The target is a GntR family transcriptional regulator from Dietzia psychralcaliphila.

Target sequence: MSLAVDPASAEPPFRQLKGQIVEGVKRGALTPGTRLPAVRKLAEEVGVSTATAAKVYRELEESGVLEGRGRSGTFVSAADLPGSVLARAAEEFAERAAGSGFGAEEAVAAVRNAFGNLG

Starting nanobody, numbered sequentially along the chain: QVQLQESGGGLVQAGGSLRLSCAASAALSDLWMVGWYRQAPGKERAAAAAAHRDSPPYAADSVKGRFTISRDNAKNTVYLQMNSLKPEDTAVYYCAAAKTIFSLSLYWGQGTQVTVSS

Co-folded model of the target and the binder:
Amino acid sequence: MSLAVDPASAEPPFRQLKGQIVEGVKRGALTPGTRLPAVRKLAEEVGVSTATAAKVYRELEESGVLEGRGRSGTFVSAADLPGSVLARAAEEFAERAAGSGFGAEEAVAAVRNAFGNLG
Amino acid sequence: QVQLQESGGGLVQAGGSLRLSCAASAALSDLWMVGWYRQAPGKERAAAAAAHRDSPPYAADSVKGRFTISRDNAKNTVYLQMNSLKPEDTAVYYCAAAKTIFSLSLYWGQGTQVTVSS
Repeated sequence: MSLAVDPASAEPPFRQLKGQIVEGVKRGALTPGTRLPAVRKLAEEVGVSTATAAKVYRELEESGVLEGRGRSGTFVSAADLPGSVLARAAEEFAERAAGSGFGAEEAVAAVRNAFGNLG
Repeated sequence: QVQLQESGGGLVQAGGSLRLSCAASAALSDLWMVGWYRQAPGKERAAAAAAHRDSPPYAADSVKGRFTISRDNAKNTVYLQMNSLKPEDTAVYYCAAAKTIFSLSLYWGQGTQVTVSS
């Protein structure tokens, strides 16, 4: 099952769903321009609140993975691949870390620690 | 389990046309997505064209206007019409399918070689 919430997982449902959509885009099942289900339909199918499903879409729109088209719905973005999004975030972090005098090893440790705190 | 079998590949001169076929073991109406992916030498496999339920057909920018995906539901067959072929279109072309948007694992065919000579 590609879009499903595992209630036994330590990851919050919205993060599980975000990761699954990003993976679908990376693997090519969700090509640019693909229409995603409406928020209410996604919530019903995966067993989460509509607020949770809306949060997933909103955050993926903010990161550039998805784009909203008003009443037409939510679509996979034509502009960027998920890898580009990660690369841009990493560049921004590296610039801030280097600007504050930190090296790459210190920056990597901080990122690993930050992922640990998300759980 | 969905089985996919591609055919129609071959050698063609630049500017020419080919039509690829993909026979599916399941009714096309039971598939949320059927698409064509290609892997050029030294490159990663990438979507060239796809048809999704409830979405306009997709074509990658590099093939837009030249490649057209279509289907014949009676024969459970998806076609890729490739026109104005260029040497850069040389690749192994794979048919792929997904059963639902909620199950994003792709089923893959074996691939068919397309070679475009200059």

All structures and binding changes here are a computational model's predictions, not observations.

Leu104Lys with Leu106Tyr, in the binder's CDR3, sends predicted binding far below the starting design, our initial baseline. Leu104 lies against the target's Leu3, Ala29 and Leu30, and Leu106 against its Ala29. The variant cannot be placed reliably on the target. A charge probably suits this nonpolar patch poorly, though the tyrosine could also be responsible.

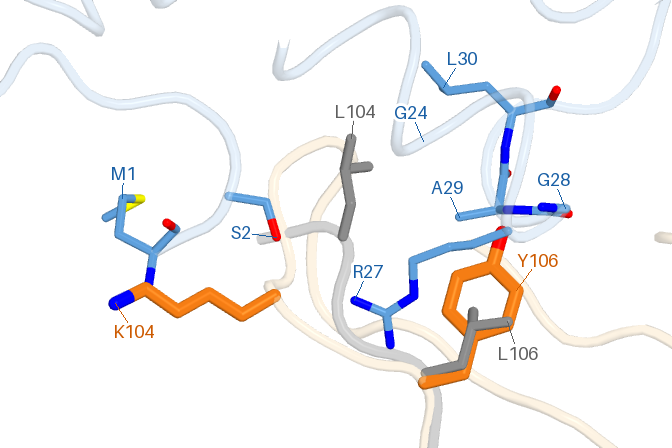
Leu104Lys and Leu106Tyr laid onto the baseline pose near target Ala29 and Leu30, with old side chains gray, new ones orange and target residues blue. These views use one predicted model apiece and draw its polar contacts as dashes; the text follows the consensus of the predictions, so the two can differ.

For Ala50Ser and Asp54Trp in CDR2, with Leu104Ser and Ser105Asn in CDR3, the computed result is much weaker binding. In the baseline, Ala50 grazes target Thr31, the Asp54 backbone hydrogen-bonds to target Arg35, and Ser105 has no steady partner. No convincing complex forms, possibly because serine cannot replace the nonpolar packing of Leu104.

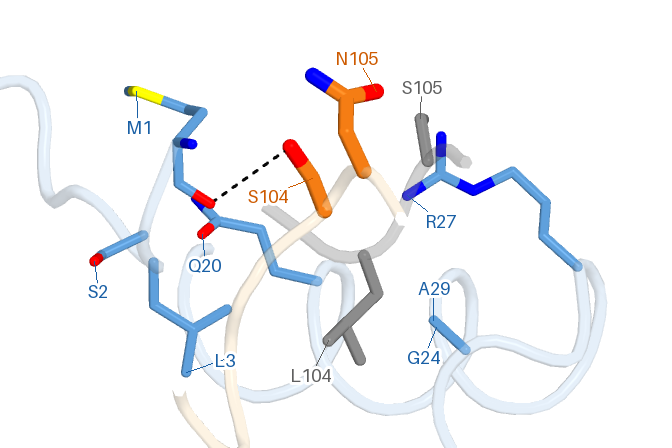
Leu104Ser and Ser105Asn near target Met1, Leu3 and Ala29.

Judged against the baseline, the CDR3 mutations Ala98Leu, Thr100Gly, Ser103Ala and Ser105Asp improve predicted binding. Leu98 reaches target Ala29, which the shorter alanine did not. Asp105 gains packing and hydrogen bonds with target Met1, apparently securing the start of that chain. Gly100 still has no steady contact, and Ala103 only brushes the target. The binder's His52, Asp54 and Ile101 give up some contacts. No single mutation can take the credit, and all four enter the baseline.

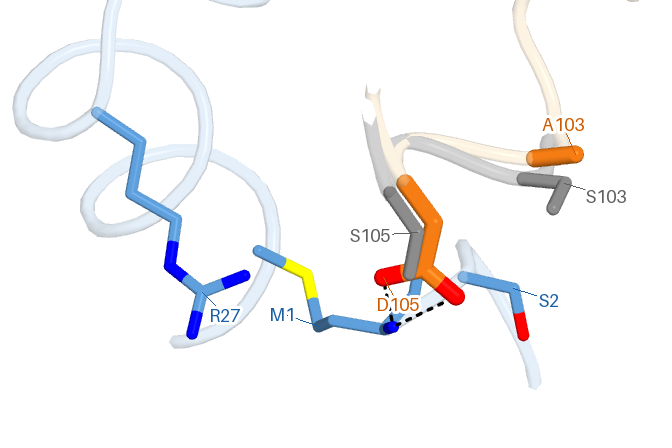
Ser105Asp and Ser103Ala beside target Met1 and Ser2.

Ser55Arg with Tyr58Asn, in CDR2, is predicted to strongly disfavor binding. Ser55 hydrogen-bonds to the backbone of target Arg35, while Tyr58 rests on target Thr31 and Pro32. The variant has no dependable pose. Aromatic rings stack well on proline, so losing the ring may matter, as may bringing two arginines together.

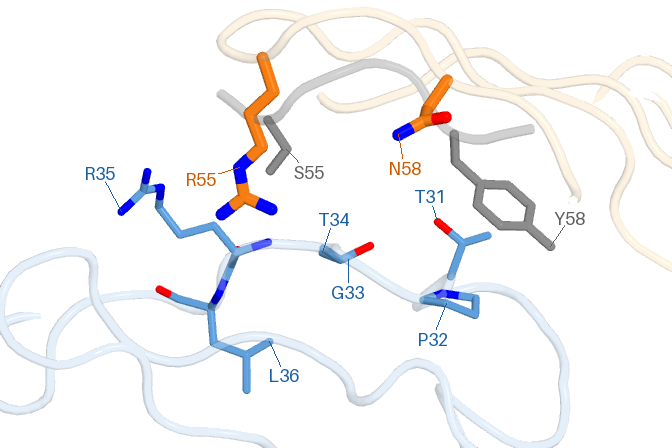
Ser55Arg and Tyr58Asn laid onto the baseline pose near target Thr31, Pro32 and Arg35.

Modelling Leu104Ser alone places it far below the baseline. The binder's Leu104 now packs against target Met1, Leu3 and Leu30 and shares a backbone hydrogen bond with that methionine. Serine keeps the same backbone atoms, yet no credible complex emerges, which suggests that the hydrophobic side chain is what matters.

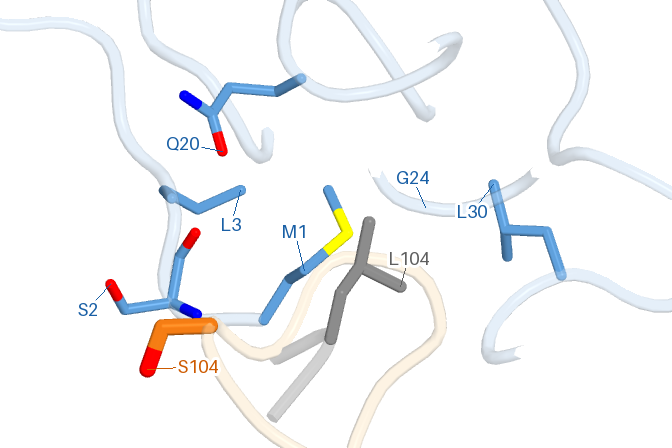
Leu104Ser near target Met1, Leu3 and Leu30.

Ser55Gln with Phe102Tyr takes predicted binding far above the baseline. Gln55 keeps the hydrogen bond to the target's Arg35 backbone and adds packing against that residue. Tyr102 retains the backbone bond to target Leu3 and the packing on Leu3, Pro37, Leu42 and Glu45, though not Lys41. The binder's Ile101 gains contact with target Leu36, while its His52 loses hydrogen bonds to target Thr31 and Thr34. These modest shifts do not explain so large a gain. Both mutations are carried forward.

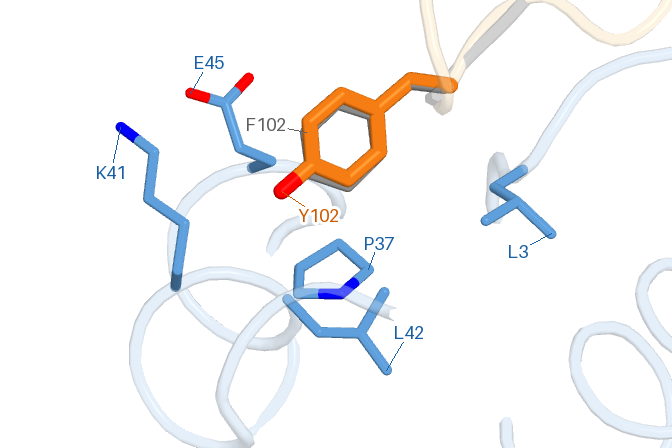
Phe102Tyr among target Leu3, Pro37, Lys41, Leu42 and Glu45.

Leu98Phe yields much weaker computed binding. The binder's leucine touches target Ala29, and with phenylalanine the model finds no trustworthy pose. Both are hydrophobic, so the likely problem is the size or shape of the rigid ring.

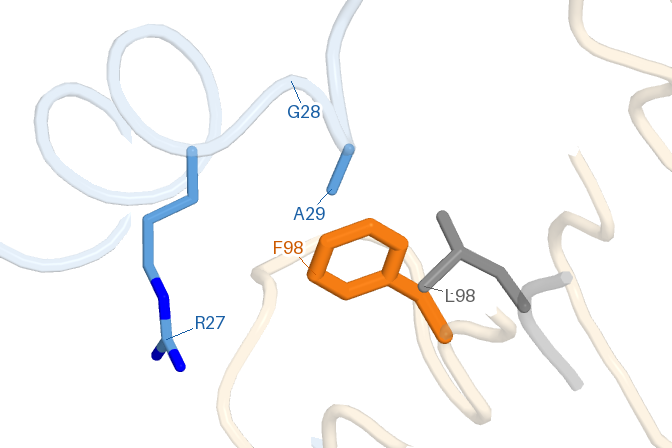
Leu98Phe near target Arg27, Gly28 and Ala29.

Compared with the baseline, Lys99Arg leaves predicted binding about the same. Neither side chain at this CDR3 position contacts the target steadily, and the positive charge is preserved. The baseline keeps lysine.

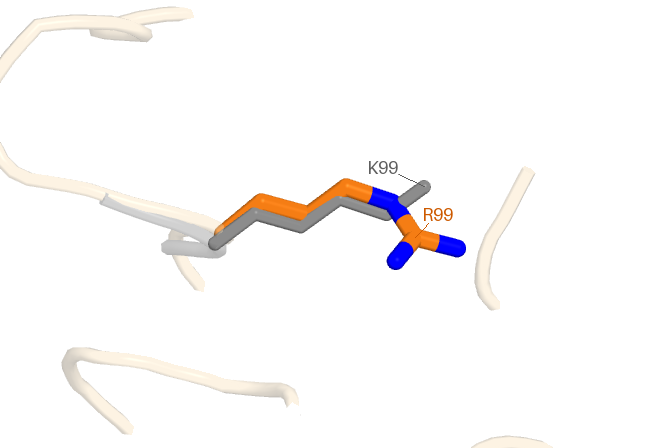
Lys99Arg, with no target residue close enough to draw.

Asp54Trp with Leu104Ile is expected to work strongly against binding. Asp54 now only skims target Arg35, whereas Leu104 nestles against target Met1, Leu3 and Leu30. No reliable pose remains. Isoleucine branches closer to the backbone than leucine and may fit badly, but the bulky tryptophan is an equally possible cause.

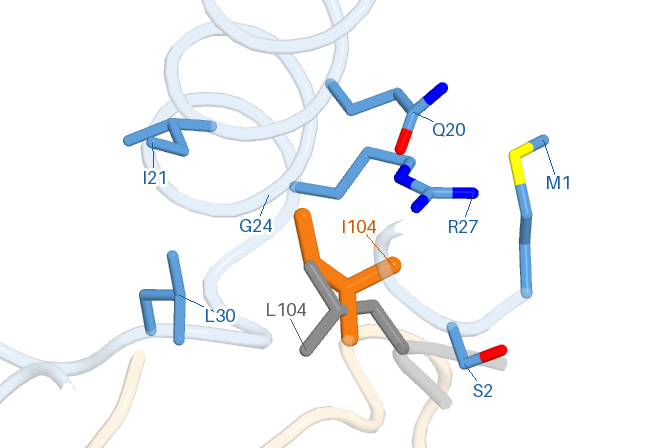
Leu104Ile near target Met1, Gln20 and Leu30.

The model places Gln55Ser, Leu98Ala, Ile101Arg and Tyr102Phe together far below the baseline, without a settled pose. Three of these restore starting residues, undoing changes from the improved designs. The fourth puts a charge where the binder's Ile101 meets target Leu36 and Pro37, plausibly a poor match for those nonpolar side chains.

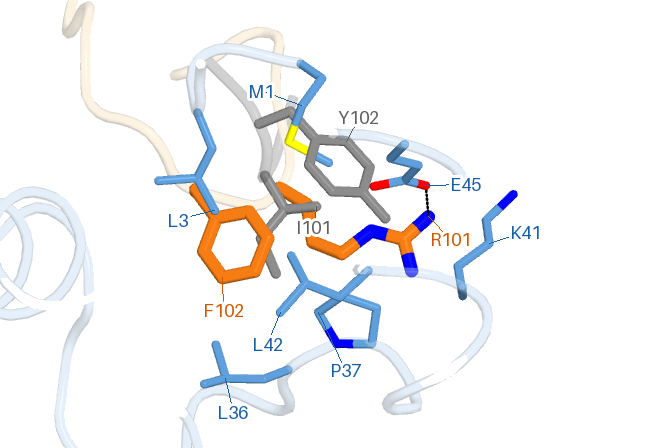
Tyr102Phe and Ile101Arg near target Leu3, Leu36, Pro37 and Glu45.

With Trp32Phe in CDR1, plus Leu98Lys, Tyr102Lys and Leu106Gly, predicted binding falls far under the baseline. Trp32 lies on target Thr34, both leucines on target Ala29, and Tyr102 on the patch around target Leu3. The model cannot position this variant with confidence, perhaps because so much nonpolar surface is removed at once.

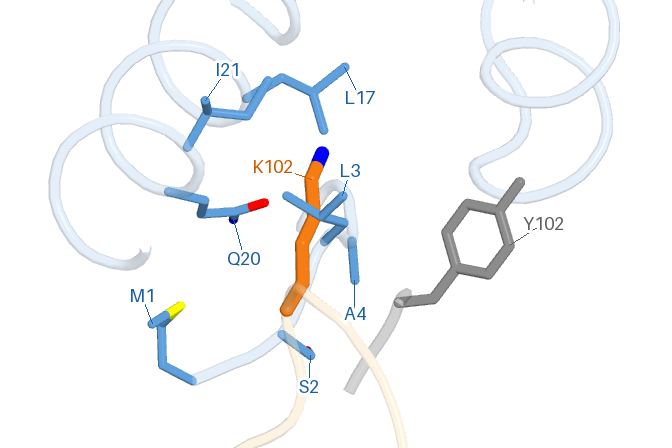
Tyr102Lys laid onto the baseline pose, with target Met1, Leu3 and Gln20.

Computed binding for Ile101Trp with Tyr102Gln is weaker. Trp101 keeps isoleucine's contacts with target Leu36 and Pro37, extends to Leu3 and Leu42, and hydrogen-bonds to Glu45. Gln102 holds only target Leu3, by its backbone bond and packing. The tryptophan seems to take over some of the tyrosine's territory without fully compensating.

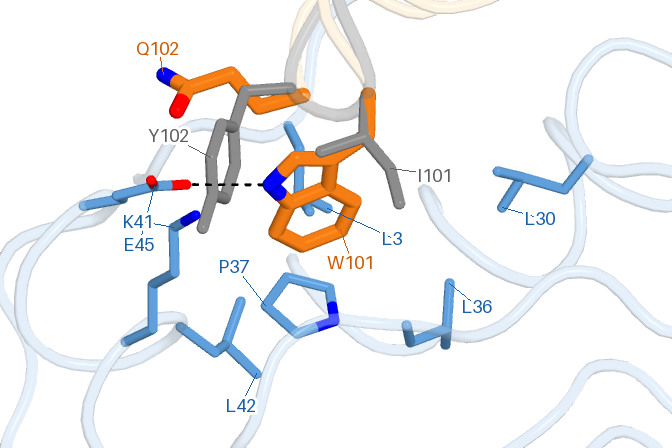
Ile101Trp and Tyr102Gln among target Leu3, Leu36, Pro37, Leu42 and Glu45.

Relative to the baseline, Tyr102Ile with Asp105Gly greatly diminishes predicted binding and leaves the pose uncertain. Isoleucine is hydrophobic but may lack the ring's reach from target Leu3 across to Glu45. Glycine removes the side chain that hydrogen-bonds to the backbone of target Met1. Either loss could be responsible.

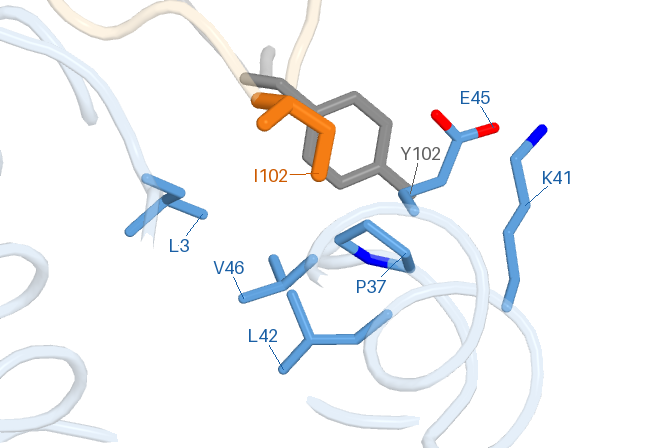
Tyr102Ile near target Leu3, Pro37, Leu42 and Glu45.

Tyr102Asp on its own strongly disfavors binding in the model. Aspartate merely grazes target Ser2 and Leu3, losing the backbone bond and all of the ring's packing. The binder's Ile101 also lets go of target Leu36, and its Leu104 of target Met1. A short acid probably suits this largely nonpolar patch beside target Glu45 badly, and the ring appears to steady its neighbors.

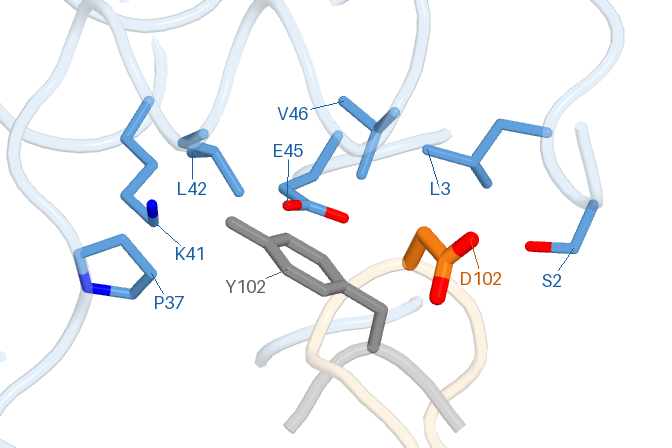
Tyr102Asp near target Ser2, Leu3, Pro37 and Glu45.

Ile101Arg, Tyr102Gly, Leu104Arg and Asp105Ser together rank far below the baseline in predicted binding, with no believable complex. The three hydrophobic residues covering target Leu3, Leu30, Leu36 and Pro37 become two charges and a glycine, and the partner of target Met1 at position 105 is shortened. Losing so much packing is a likely explanation.

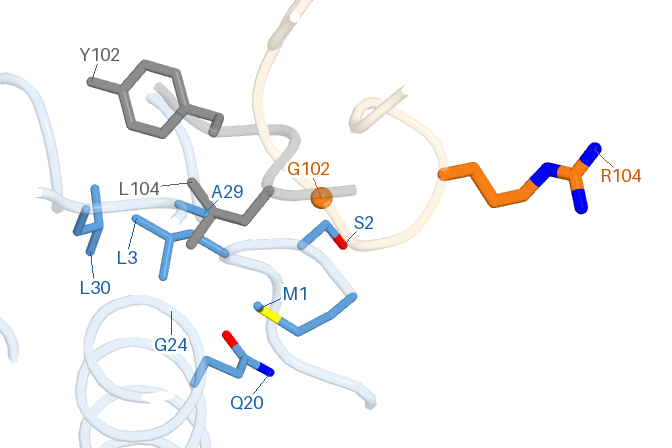
Leu104Arg and Tyr102Gly laid onto the baseline pose near target Met1, Leu3 and Leu30.

Tyr58Phe, Leu98Ile, Leu104Pro and Asp105Asn drive predicted binding sharply down from the baseline, and the pose is unresolved. Three are fairly conservative changes facing target Pro32, Ala29 and Met1. Proline is the natural suspect, since it constrains the loop, lacks a backbone NH and removes the leucine that reaches target Leu3 and Leu30, but it is not tested alone.

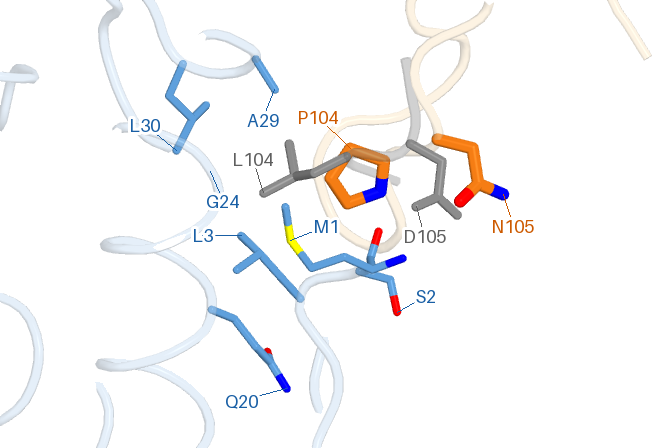
Leu104Pro and Asp105Asn laid onto the baseline pose near target Met1, Leu3 and Leu30.

Asp54Leu with Ile101Gln gives weaker computed binding. Leu54 loses aspartate's faint contact with target Arg35, and Gln101 keeps target Pro37 but not Leu36. The binder's Trp32 leaves target Thr34, although its His52 bonds to that threonine and its Leu104 reaches target Ser2 and Gln20. Polar glutamine may simply cover the target's leucine less well than isoleucine does.

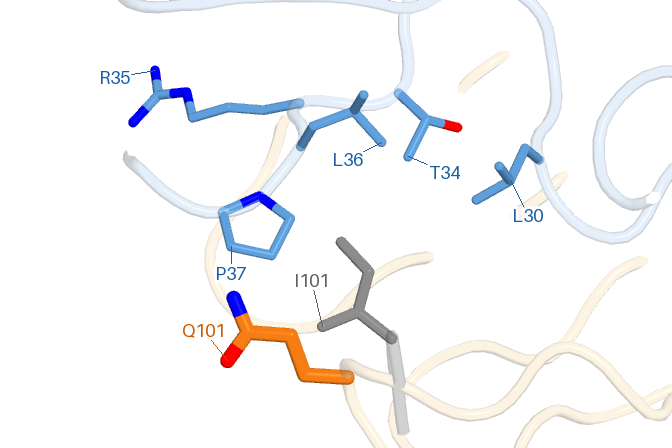
Ile101Gln near target Leu30, Leu36 and Pro37.

Set against the baseline, Gln55Gly improves predicted binding. Glycine gives up glutamine's hydrogen bond and packing with target Arg35 and only brushes target Gly33 and Phe75. The binder's Trp32 now bonds to the Arg35 backbone, while its Ala50 and His52 engage target Thr31. Its Trp32, Tyr37 and Leu98 lose packing on target Thr34, Gly28 and Ala29, respectively. Glycine's small size and flexibility may let CDR2 settle better. The mutation is kept.

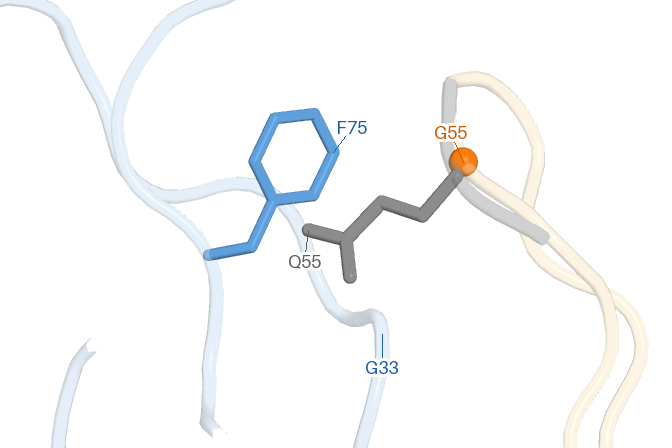
Gln55Gly near target Gly33 and Phe75, with the old binder laid onto the new pose.

This last design is the best overall, with a confidently modelled interface and far stronger predicted binding than the start. It carries Ser55Gly, Ala98Leu, Thr100Gly, Phe102Tyr, Ser103Ala and Ser105Asp.

Final sequence: QVQLQESGGGLVQAGGSLRLSCAASAALSDLWMVGWYRQAPGKERAAAAAAHRDGPPYAADSVKGRFTISRDNAKNTVYLQMNSLKPEDTAVYYCAALKGIYALDLYWGQGTQVTVSS

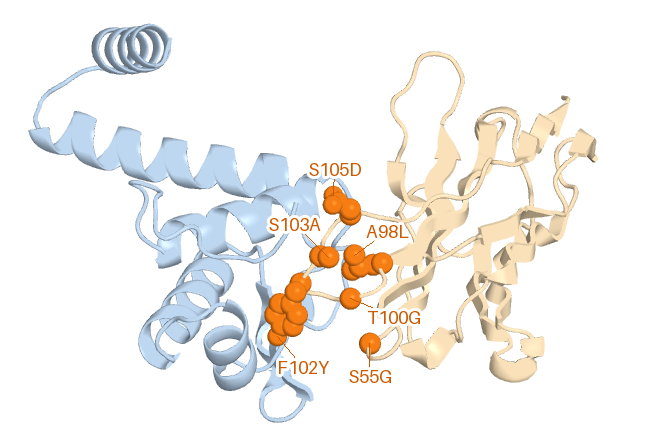
The final complex, target pale blue and binder pale orange, with side chains that differ from the start as orange spheres.

For this target, the predictions favor a hydrophobic CDR3. The clearest needs are an aromatic ring at binder position 102, against target Leu3, Pro37 and Glu45, and leucine at 104, against target Met1, Leu3 and Leu30. Both also form backbone hydrogen bonds with the start of the target chain. With less certainty, the predictions support Ile101 on target Leu36 and Pro37, Asp105 bonding to target Met1, and Leu106 on target Ala29.

Along the target's loop from Gly28 to Arg35, the favored design uses hydrogen bonds from Trp32, Tyr37 and His52, packing from Ala50, Asp54, Pro56 and Tyr58, and glycine rather than glutamine at 55. The predictions argue against serine at 104, aspartate at 102 and phenylalanine at 98, each very costly alone, and more tentatively against any charged or small polar replacement at 101, 102 or 104.